Biochemist: The target is a SLOG family protein from Afipia: MTTIIVCGGRWYGRVPLDCTPELRQAHAARAAKQAFFMRETLDHLRRDRGVRKVISGGAPGADTIAHQWAISKTIASVVMRAEWKKFGRAAEPIRNKRMLEEGKPDFVIAFFGGDGTADMIQQARFAGVEVIDYRERCP

The starting minibinder is: DKIKLFIFIADNEDGNIEVDAIFEKDNNLVSVVVEAKNIEKALAKAKKEVKGYKKSSGGDKVELEHVDYSDLSEEDKKIVKKFVKKLKKIL

The two are predicted to dock like this:
Amino acid sequence: MTTIIVCGGRWYGRVPLDCTPELRQAHAARAAKQAFFMRETLDHLRRDRGVRKVISGGAPGADTIAHQWAISKTIASVVMRAEWKKFGRAAEPIRNKRMLEEGKPDFVIAFFGGDGTADMIQQARFAGVEVIDYRERCP
Amino acid sequence: DKIKLFIFIADNEDGNIEVDAIFEKDNNLVSVVVEAKNIEKALAKAKKEVKGYKKSSGGDKVELEHVDYSDLSEEDKKIVKKFVKKLKKIL
Repeated sequence: MTTIIVCGGRWYGRVPLDCTPELRQAHAARAAKQAFFMRETLDHLRRDRGVRKVISGGAPGADTIAHQWAISKTIASVVMRAEWKKFGRAAEPIRNKRMLEEGKPDFVIAFFGGDGTADMIQQARFAGVEVIDYRERCP
Repeated sequence: DKIKLFIFIADNEDGNIEVDAIFEKDNNLVSVVVEAKNIEKALAKAKKEVKGYKKSSGGDKVELEHVDYSDLSEEDKKIVKKFVKKLKKIL
């Protein structure tokens, strides 16, 4: 009966529409590898750790792929979106704190990402929540 | 073959509407994201991308599995509901 937070970059598993034709195939390959790695990792954790609930921030990329994975596997999925109008640039850190406090996850899983992912990891560790950090092991 | 389409629609930090169209075939995903300043423009871009994907998929059946728009205003939700009906007709 395991609840997890999944986080990662906004471009994780995505092919940007505005990329040049010369780069599109490389981005498609990267995106496919990233999505496959996340889904295989989550499938493994579902079997080995009994994952029953996924919490994500609702951002594009890693958050949305994790949300889609949960829907596709009939696993509970909670999306806690940043309130940009209310908090501006502070919306993401505030949302990350809310995910820990309200979501009460057993652990956080981080995929390749930038400053928002680093913030999620930092807050989780401060709260004493286990972090499985795949940022350097992801394709 | 059967391809499942998931559509996720939300505001982003820049105040734009983002539409993420995720095509699932077996354990593989293709994610196409579009954005625009308003919902109608964002949905028009998404429809174009879905049509393009369907053409390039070699005749695989594309079924709309999920549309998430819970974060949008009630006005925009009405627009999305109409879009969903139209999208189902072209799939």

Where do they meet?

Structural biologist: The binder's sheet lies against a target helix bearing Thr64, His67, Gln68 and Ile71. Around it are the target's Arg10, Arg14, Arg39, Arg81 and Trp84. Every structure and effect on binding here is computed, not measured.

Biochemist: Each trial mutates the parent sequence, the best predicted binder so far. Is valine in place of Ile22, with histidine in place of Asp68, enhancing, neutral or detrimental?

Structural biologist: Detrimental, as predicted. Val22, on the second strand, only grazes the target's Gln68, against which isoleucine packs. His68 loses aspartate's hydrogen bond to the target's His67 and its salt bridge to Arg81. Either loss could be responsible.

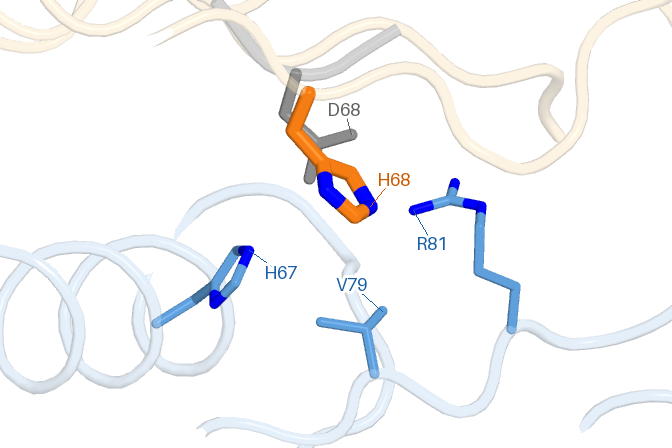
Histidine in place of Asp68 near His67, Val79 and Arg81, with the old side chain gray, the new one orange and target residues blue. Throughout, dashed lines are the polar contacts of just the one model drawn; the description keeps to bonds found in a majority of the models.

Biochemist: Which is predicted to bind more strongly, the parent or a variant with leucine in place of Glu18 and glutamate in place of both Asp68 and Asp71?

Structural biologist: The parent, by a wide predicted margin. The variant has no reliable placement. All three positions lie near target arginines, but I cannot separate their effects.

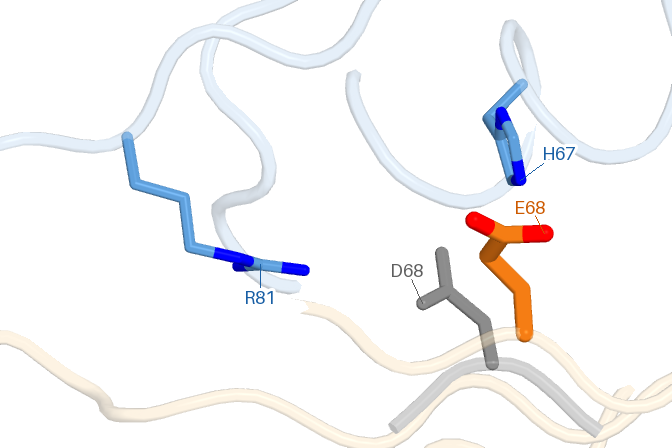
Glutamate in place of Asp68, with the target's His67 and Arg81.

Biochemist: Do lysine in place of Glu13 and leucine in place of Ile22 make a better or worse binder?

Structural biologist: A better one, computationally, so both carry forward. Lys13, in a loop, rests on the target's Trp84 as glutamate does. Leu22 extends the packing from the target's Gln68 to Thr64 and Ile65. Leucine's shape may fit better, and a cation may suit the indole ring, but neither mutation is isolated.

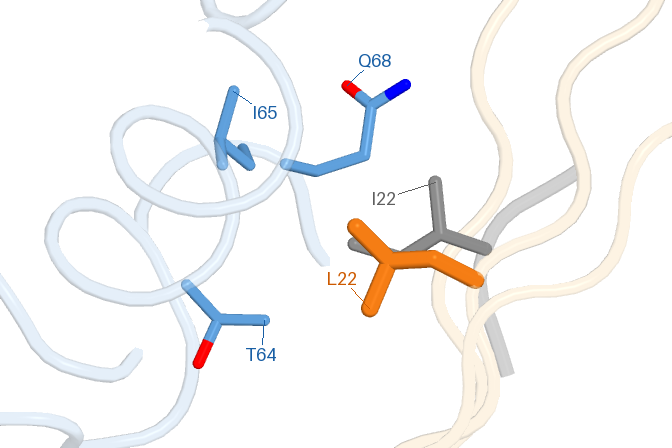
Leucine in place of Ile22, with the target's Thr64, Ile65 and Gln68.

Biochemist: Which way does binding move with leucine in place of Phe6?

Structural biologist: Downward in the model. This first-strand residue keeps the target's Gln68 but loses Ile71, as does the binder's neighboring Phe8. Leucine seems too small to cover that patch.

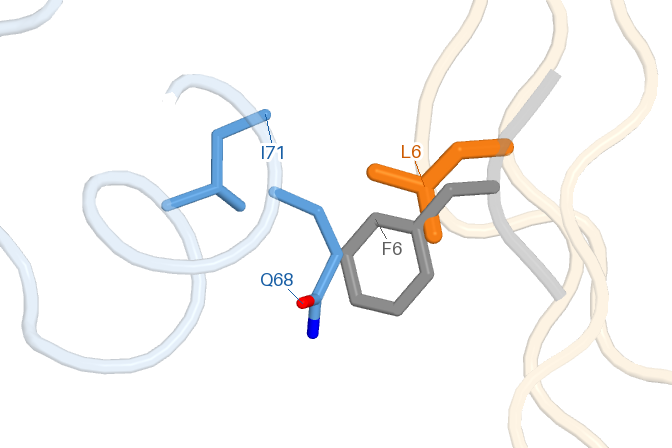
Leucine in place of Phe6, with the target's Gln68 and Ile71.

Biochemist: Is the target expected to be held more firmly with glutamine in place of Asn12, aspartate in place of Glu18 and alanine in place of Glu24?

Structural biologist: No, far less firmly, the prediction says. Gln12 gains a hydrogen bond to the target's Arg10, while Asp18 switches its salt bridge from Arg10 to Arg14. Ala24 gives up a salt bridge to the target's Arg39 and a hydrogen bond to Gln68, a plausible but unproven cause.

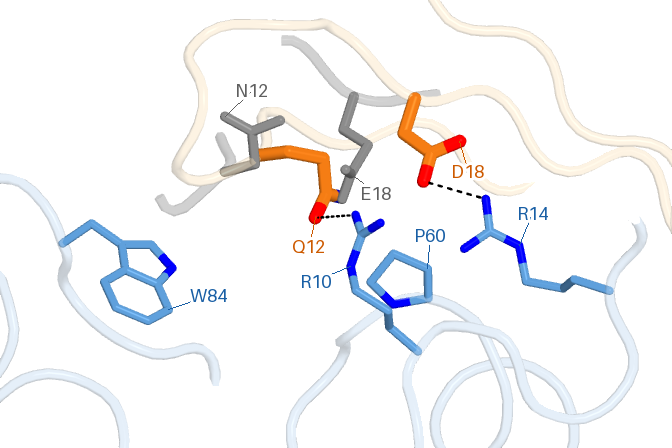
Aspartate in place of Glu18 and glutamine in place of Asn12, with the target's Arg10, Arg14, Pro60 and Trp84.

Biochemist: Alanine in place of Ser70 would impair recognition. True?

Structural biologist: Not true; predicted recognition holds about steady. This loop serine only brushes the target's Arg81, so there is probably little to lose. The parent stays.

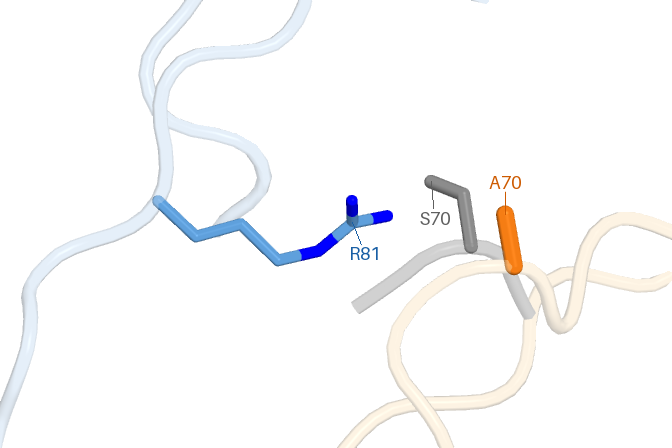
Alanine in place of Ser70, with the target's Arg81.

Biochemist: How would you classify methionine in place of Phe6, isoleucine in place of Leu22 and leucine in place of Glu24?

Structural biologist: Strongly detrimental in the calculation, with no trustworthy arrangement of the complex. All three original residues touch the target's Gln68, so the mutations may jointly disrupt the center of the interface.

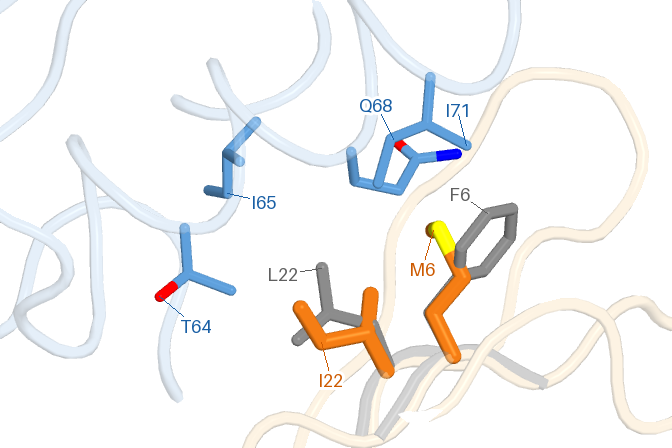
Isoleucine in place of Leu22 and methionine in place of Phe6, laid onto the parent's pose, with the target's Thr64, Ile65, Gln68 and Ile71.

Biochemist: How do isoleucine in place of both Ala10 and Leu22, and glutamine in place of Asp26, rank against the parent?

Structural biologist: The parent is expected to bind far more strongly, and the variant's position is uncertain. Ala10 packs against the target's Arg81, where isoleucine might crowd, while Asp26 hardly reaches Arg39. The starting design docks with Ile22, so that alone is an unlikely explanation.

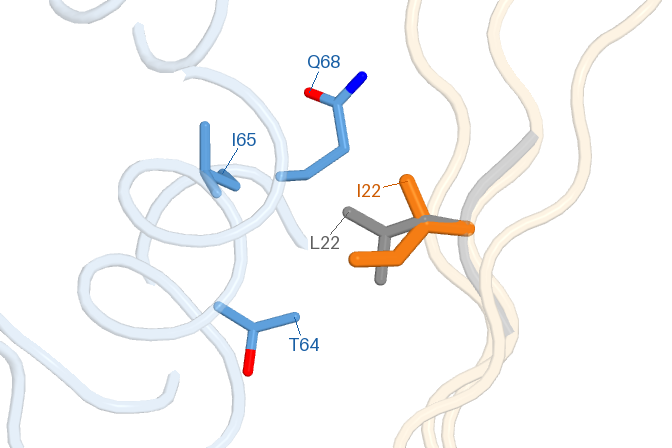
Isoleucine in place of Leu22, laid onto the parent's pose, with the target's Thr64, Ile65 and Gln68.

Biochemist: Better or worse with alanine in place of Val33?

Structural biologist: Much better, by prediction, and this becomes the parent sequence. On the third strand, valine presses against the target's Arg14 and Pro60, whereas alanine just skims Arg14 and Leu17. The binder's Glu18 and Asp20 now form salt bridges with Arg14, although Asp68 loses its bridge to the target's Arg81. Removing bulk may give Arg14 room to settle.

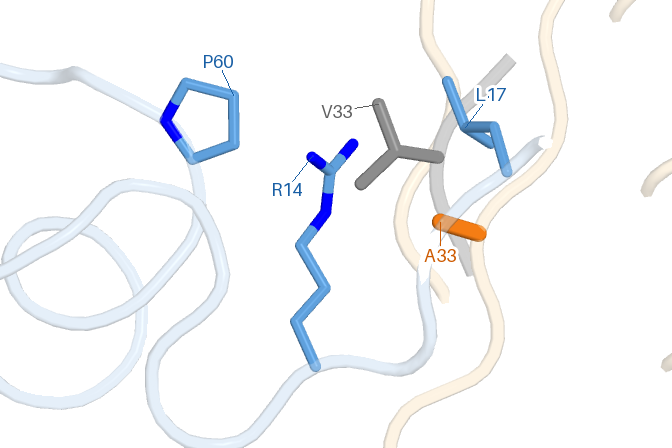
Alanine in place of Val33, with the target's Arg14, Leu17 and Pro60.

Biochemist: Where does binding go with asparagine in place of Phe6?

Structural biologist: Sharply downward in the model, which finds no convincing pose. A small amide presumably cannot replace a ring covering the target's Gln68, Ile71 and Ser72.

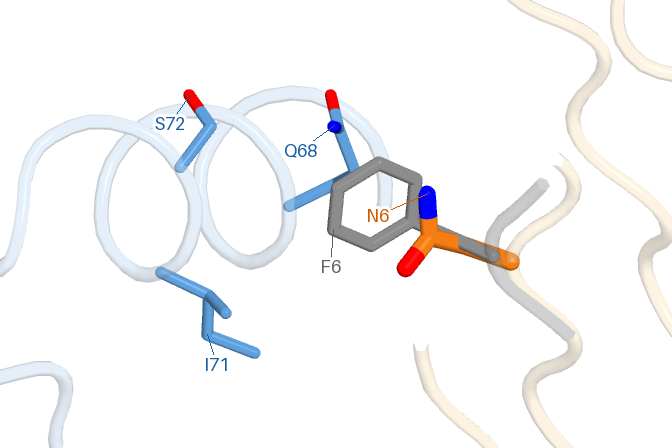
Asparagine in place of Phe6, with the target's Gln68, Ile71 and Ser72.

Biochemist: Does valine in place of Asp20 tighten the modelled grip?

Structural biologist: No, the predicted grip is comparable, and the parent stays. Valine trades the salt bridge with the target's Arg14 for packing on Pro60 and Thr64. The new contacts may compensate, so that bridge looks dispensable.

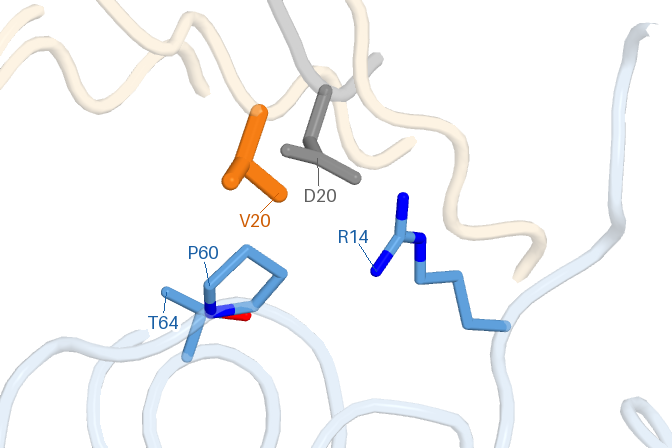
Valine in place of Asp20, with the target's Arg14, Pro60 and Thr64.

Biochemist: True or false: glutamine in place of Phe6 would impair recognition.

Structural biologist: True, and severely, as modelled. Glutamine still touches the target's Gln68 and Ile71, and even hydrogen-bonds to the Gln68 backbone. Taken with leucine and asparagine, this suggests that the position needs a broad nonpolar face.

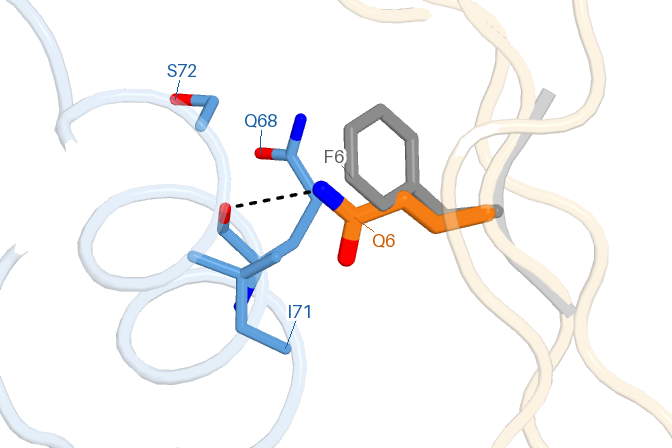
Glutamine in place of Phe6, with the target's Gln68, Ile71 and Ser72.

Biochemist: What is the effect of methionine in place of Phe8, glutamate in place of Asp11 and valine in place of Asp68?

Structural biologist: Very detrimental, according to the prediction. Met8 keeps the target's Thr64 and His67 but loses Gln68 and Ile71. Val68 packs on the target's His67 without aspartate's hydrogen bond. Glu11's new salt bridge to the target's Lys85 apparently cannot make up the difference.

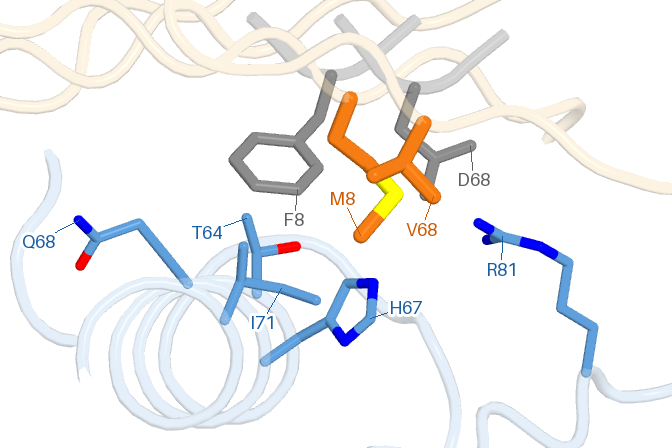
Methionine in place of Phe8 and valine in place of Asp68, with the target's Thr64, His67, Gln68, Ile71 and Arg81.

Biochemist: Which is predicted to be stronger, the parent or a variant with methionine in place of Phe8, serine in place of Asp20 and lysine in place of Asn27?

Structural biologist: Neither; they look equivalent in the model, so the parent stays. Met8 shifts toward the target's Gly58 and Val79. Ser20 drops the bridge to the target's Arg14, and Lys27 keeps Phe36 but loses the hydrogen bond to Glu40. Methionine can be tolerated, which casts some suspicion on Val68 in the previous trial.

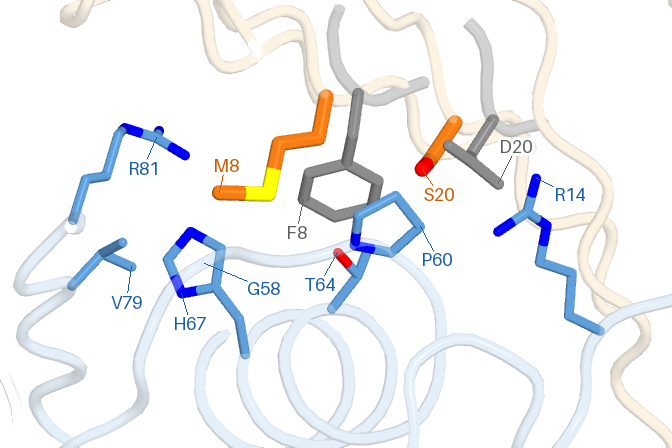
Methionine in place of Phe8 and serine in place of Asp20, with target residues including Arg14, Thr64, His67 and Val79.

Biochemist: Is the binder better or worse with glutamate in place of Asp11, arginine in place of Lys13 and lysine in place of Asn27?

Structural biologist: Predicted to be better, and all three enter the parent sequence. Glu11 just reaches the target's Lys85, and Arg13 stays on Trp84. Lys27, in a loop, packs on the target's Phe36 and replaces a hydrogen bond to Glu40 with a salt bridge. That pairing may help, though it is absent with Lys27 in the previous trial, and no single mutation can take the credit.

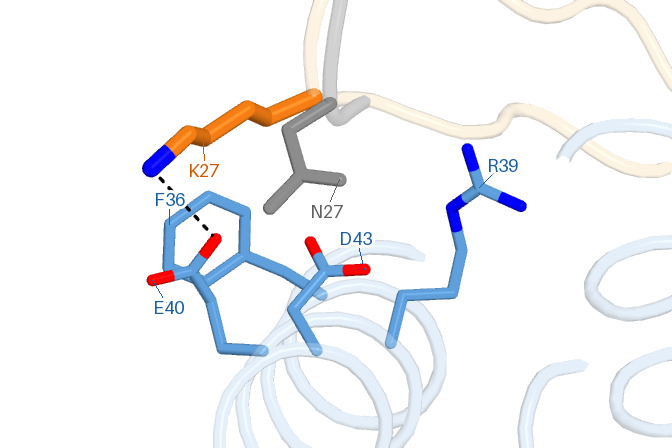
Lysine in place of Asn27, with the target's Phe36, Arg39, Glu40 and Asp43.

Biochemist: Which way does binding move with tyrosine in place of Phe8, glutamate in place of Arg13 and isoleucine in place of Ala33?

Structural biologist: Far downward, computationally. Tyr8 adds hydrogen bonds to the target's His67 and Gln68 backbone but loses Ile71. Glu13 leaves the target's Trp84 for Arg10. Ile33 restores bulk against the target's Arg14, and the binder's Asp20 loses its bridge there. That fits the earlier alanine result, though any of the three could contribute.

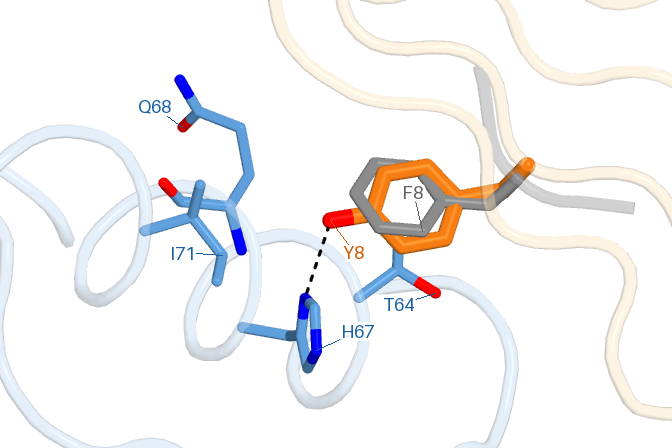
Tyrosine in place of Phe8, with the target's Thr64, His67, Gln68 and Ile71.

Biochemist: Which design is best overall?

Structural biologist: The one carrying Glu11, Arg13, Leu22, Lys27 and Ala33: DKIKLFIFIAENRDGNIEVDALFEKDKNLVSVAVEAKNIEKALAKAKKEVKGYKKSSGGDKVELEHVDYSDLSEEDKKIVKKFVKKLKKIL

Its modelled interface is confident, and its predicted binding is far better than the starting design's.

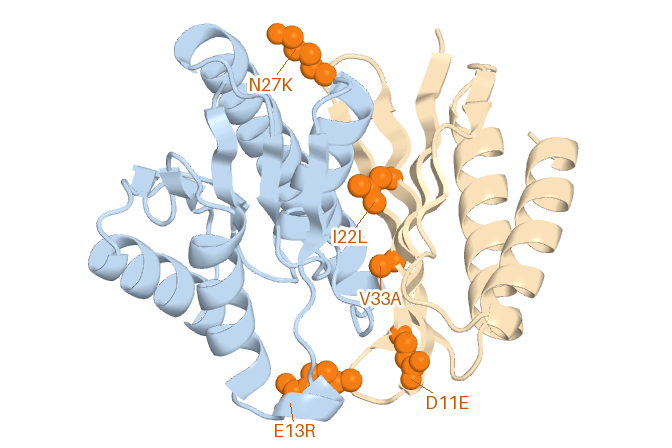
The final complex, with the target pale blue, the binder pale orange and side chains that differ from the start as orange spheres.

Biochemist: So what does this target want from a binder?

Structural biologist: The predictions favor a nonpolar center, with the binder's Phe6, Phe8, Leu22 and Leu29 covering the target helix from Thr64 to Ser72. The clearest preferences, from single mutations, are phenylalanine at binder position 6 and a small side chain at 33, beside the target's Arg14.

Around that center, and on less direct evidence, they favor complementary polar residues: Glu18 for the target's Arg10 and Arg14, Glu24 for its Arg39, Asp68 for its His67 and Asp71 for its Arg81. The binder's Arg13 and Lys27 suit the target's Trp84 and Glu40, respectively, while binder positions 20 and 70 appear forgiving. Avoid smaller or polar residues at 6 and bulk at 33, and be wary of removing the acids at 24 and 68.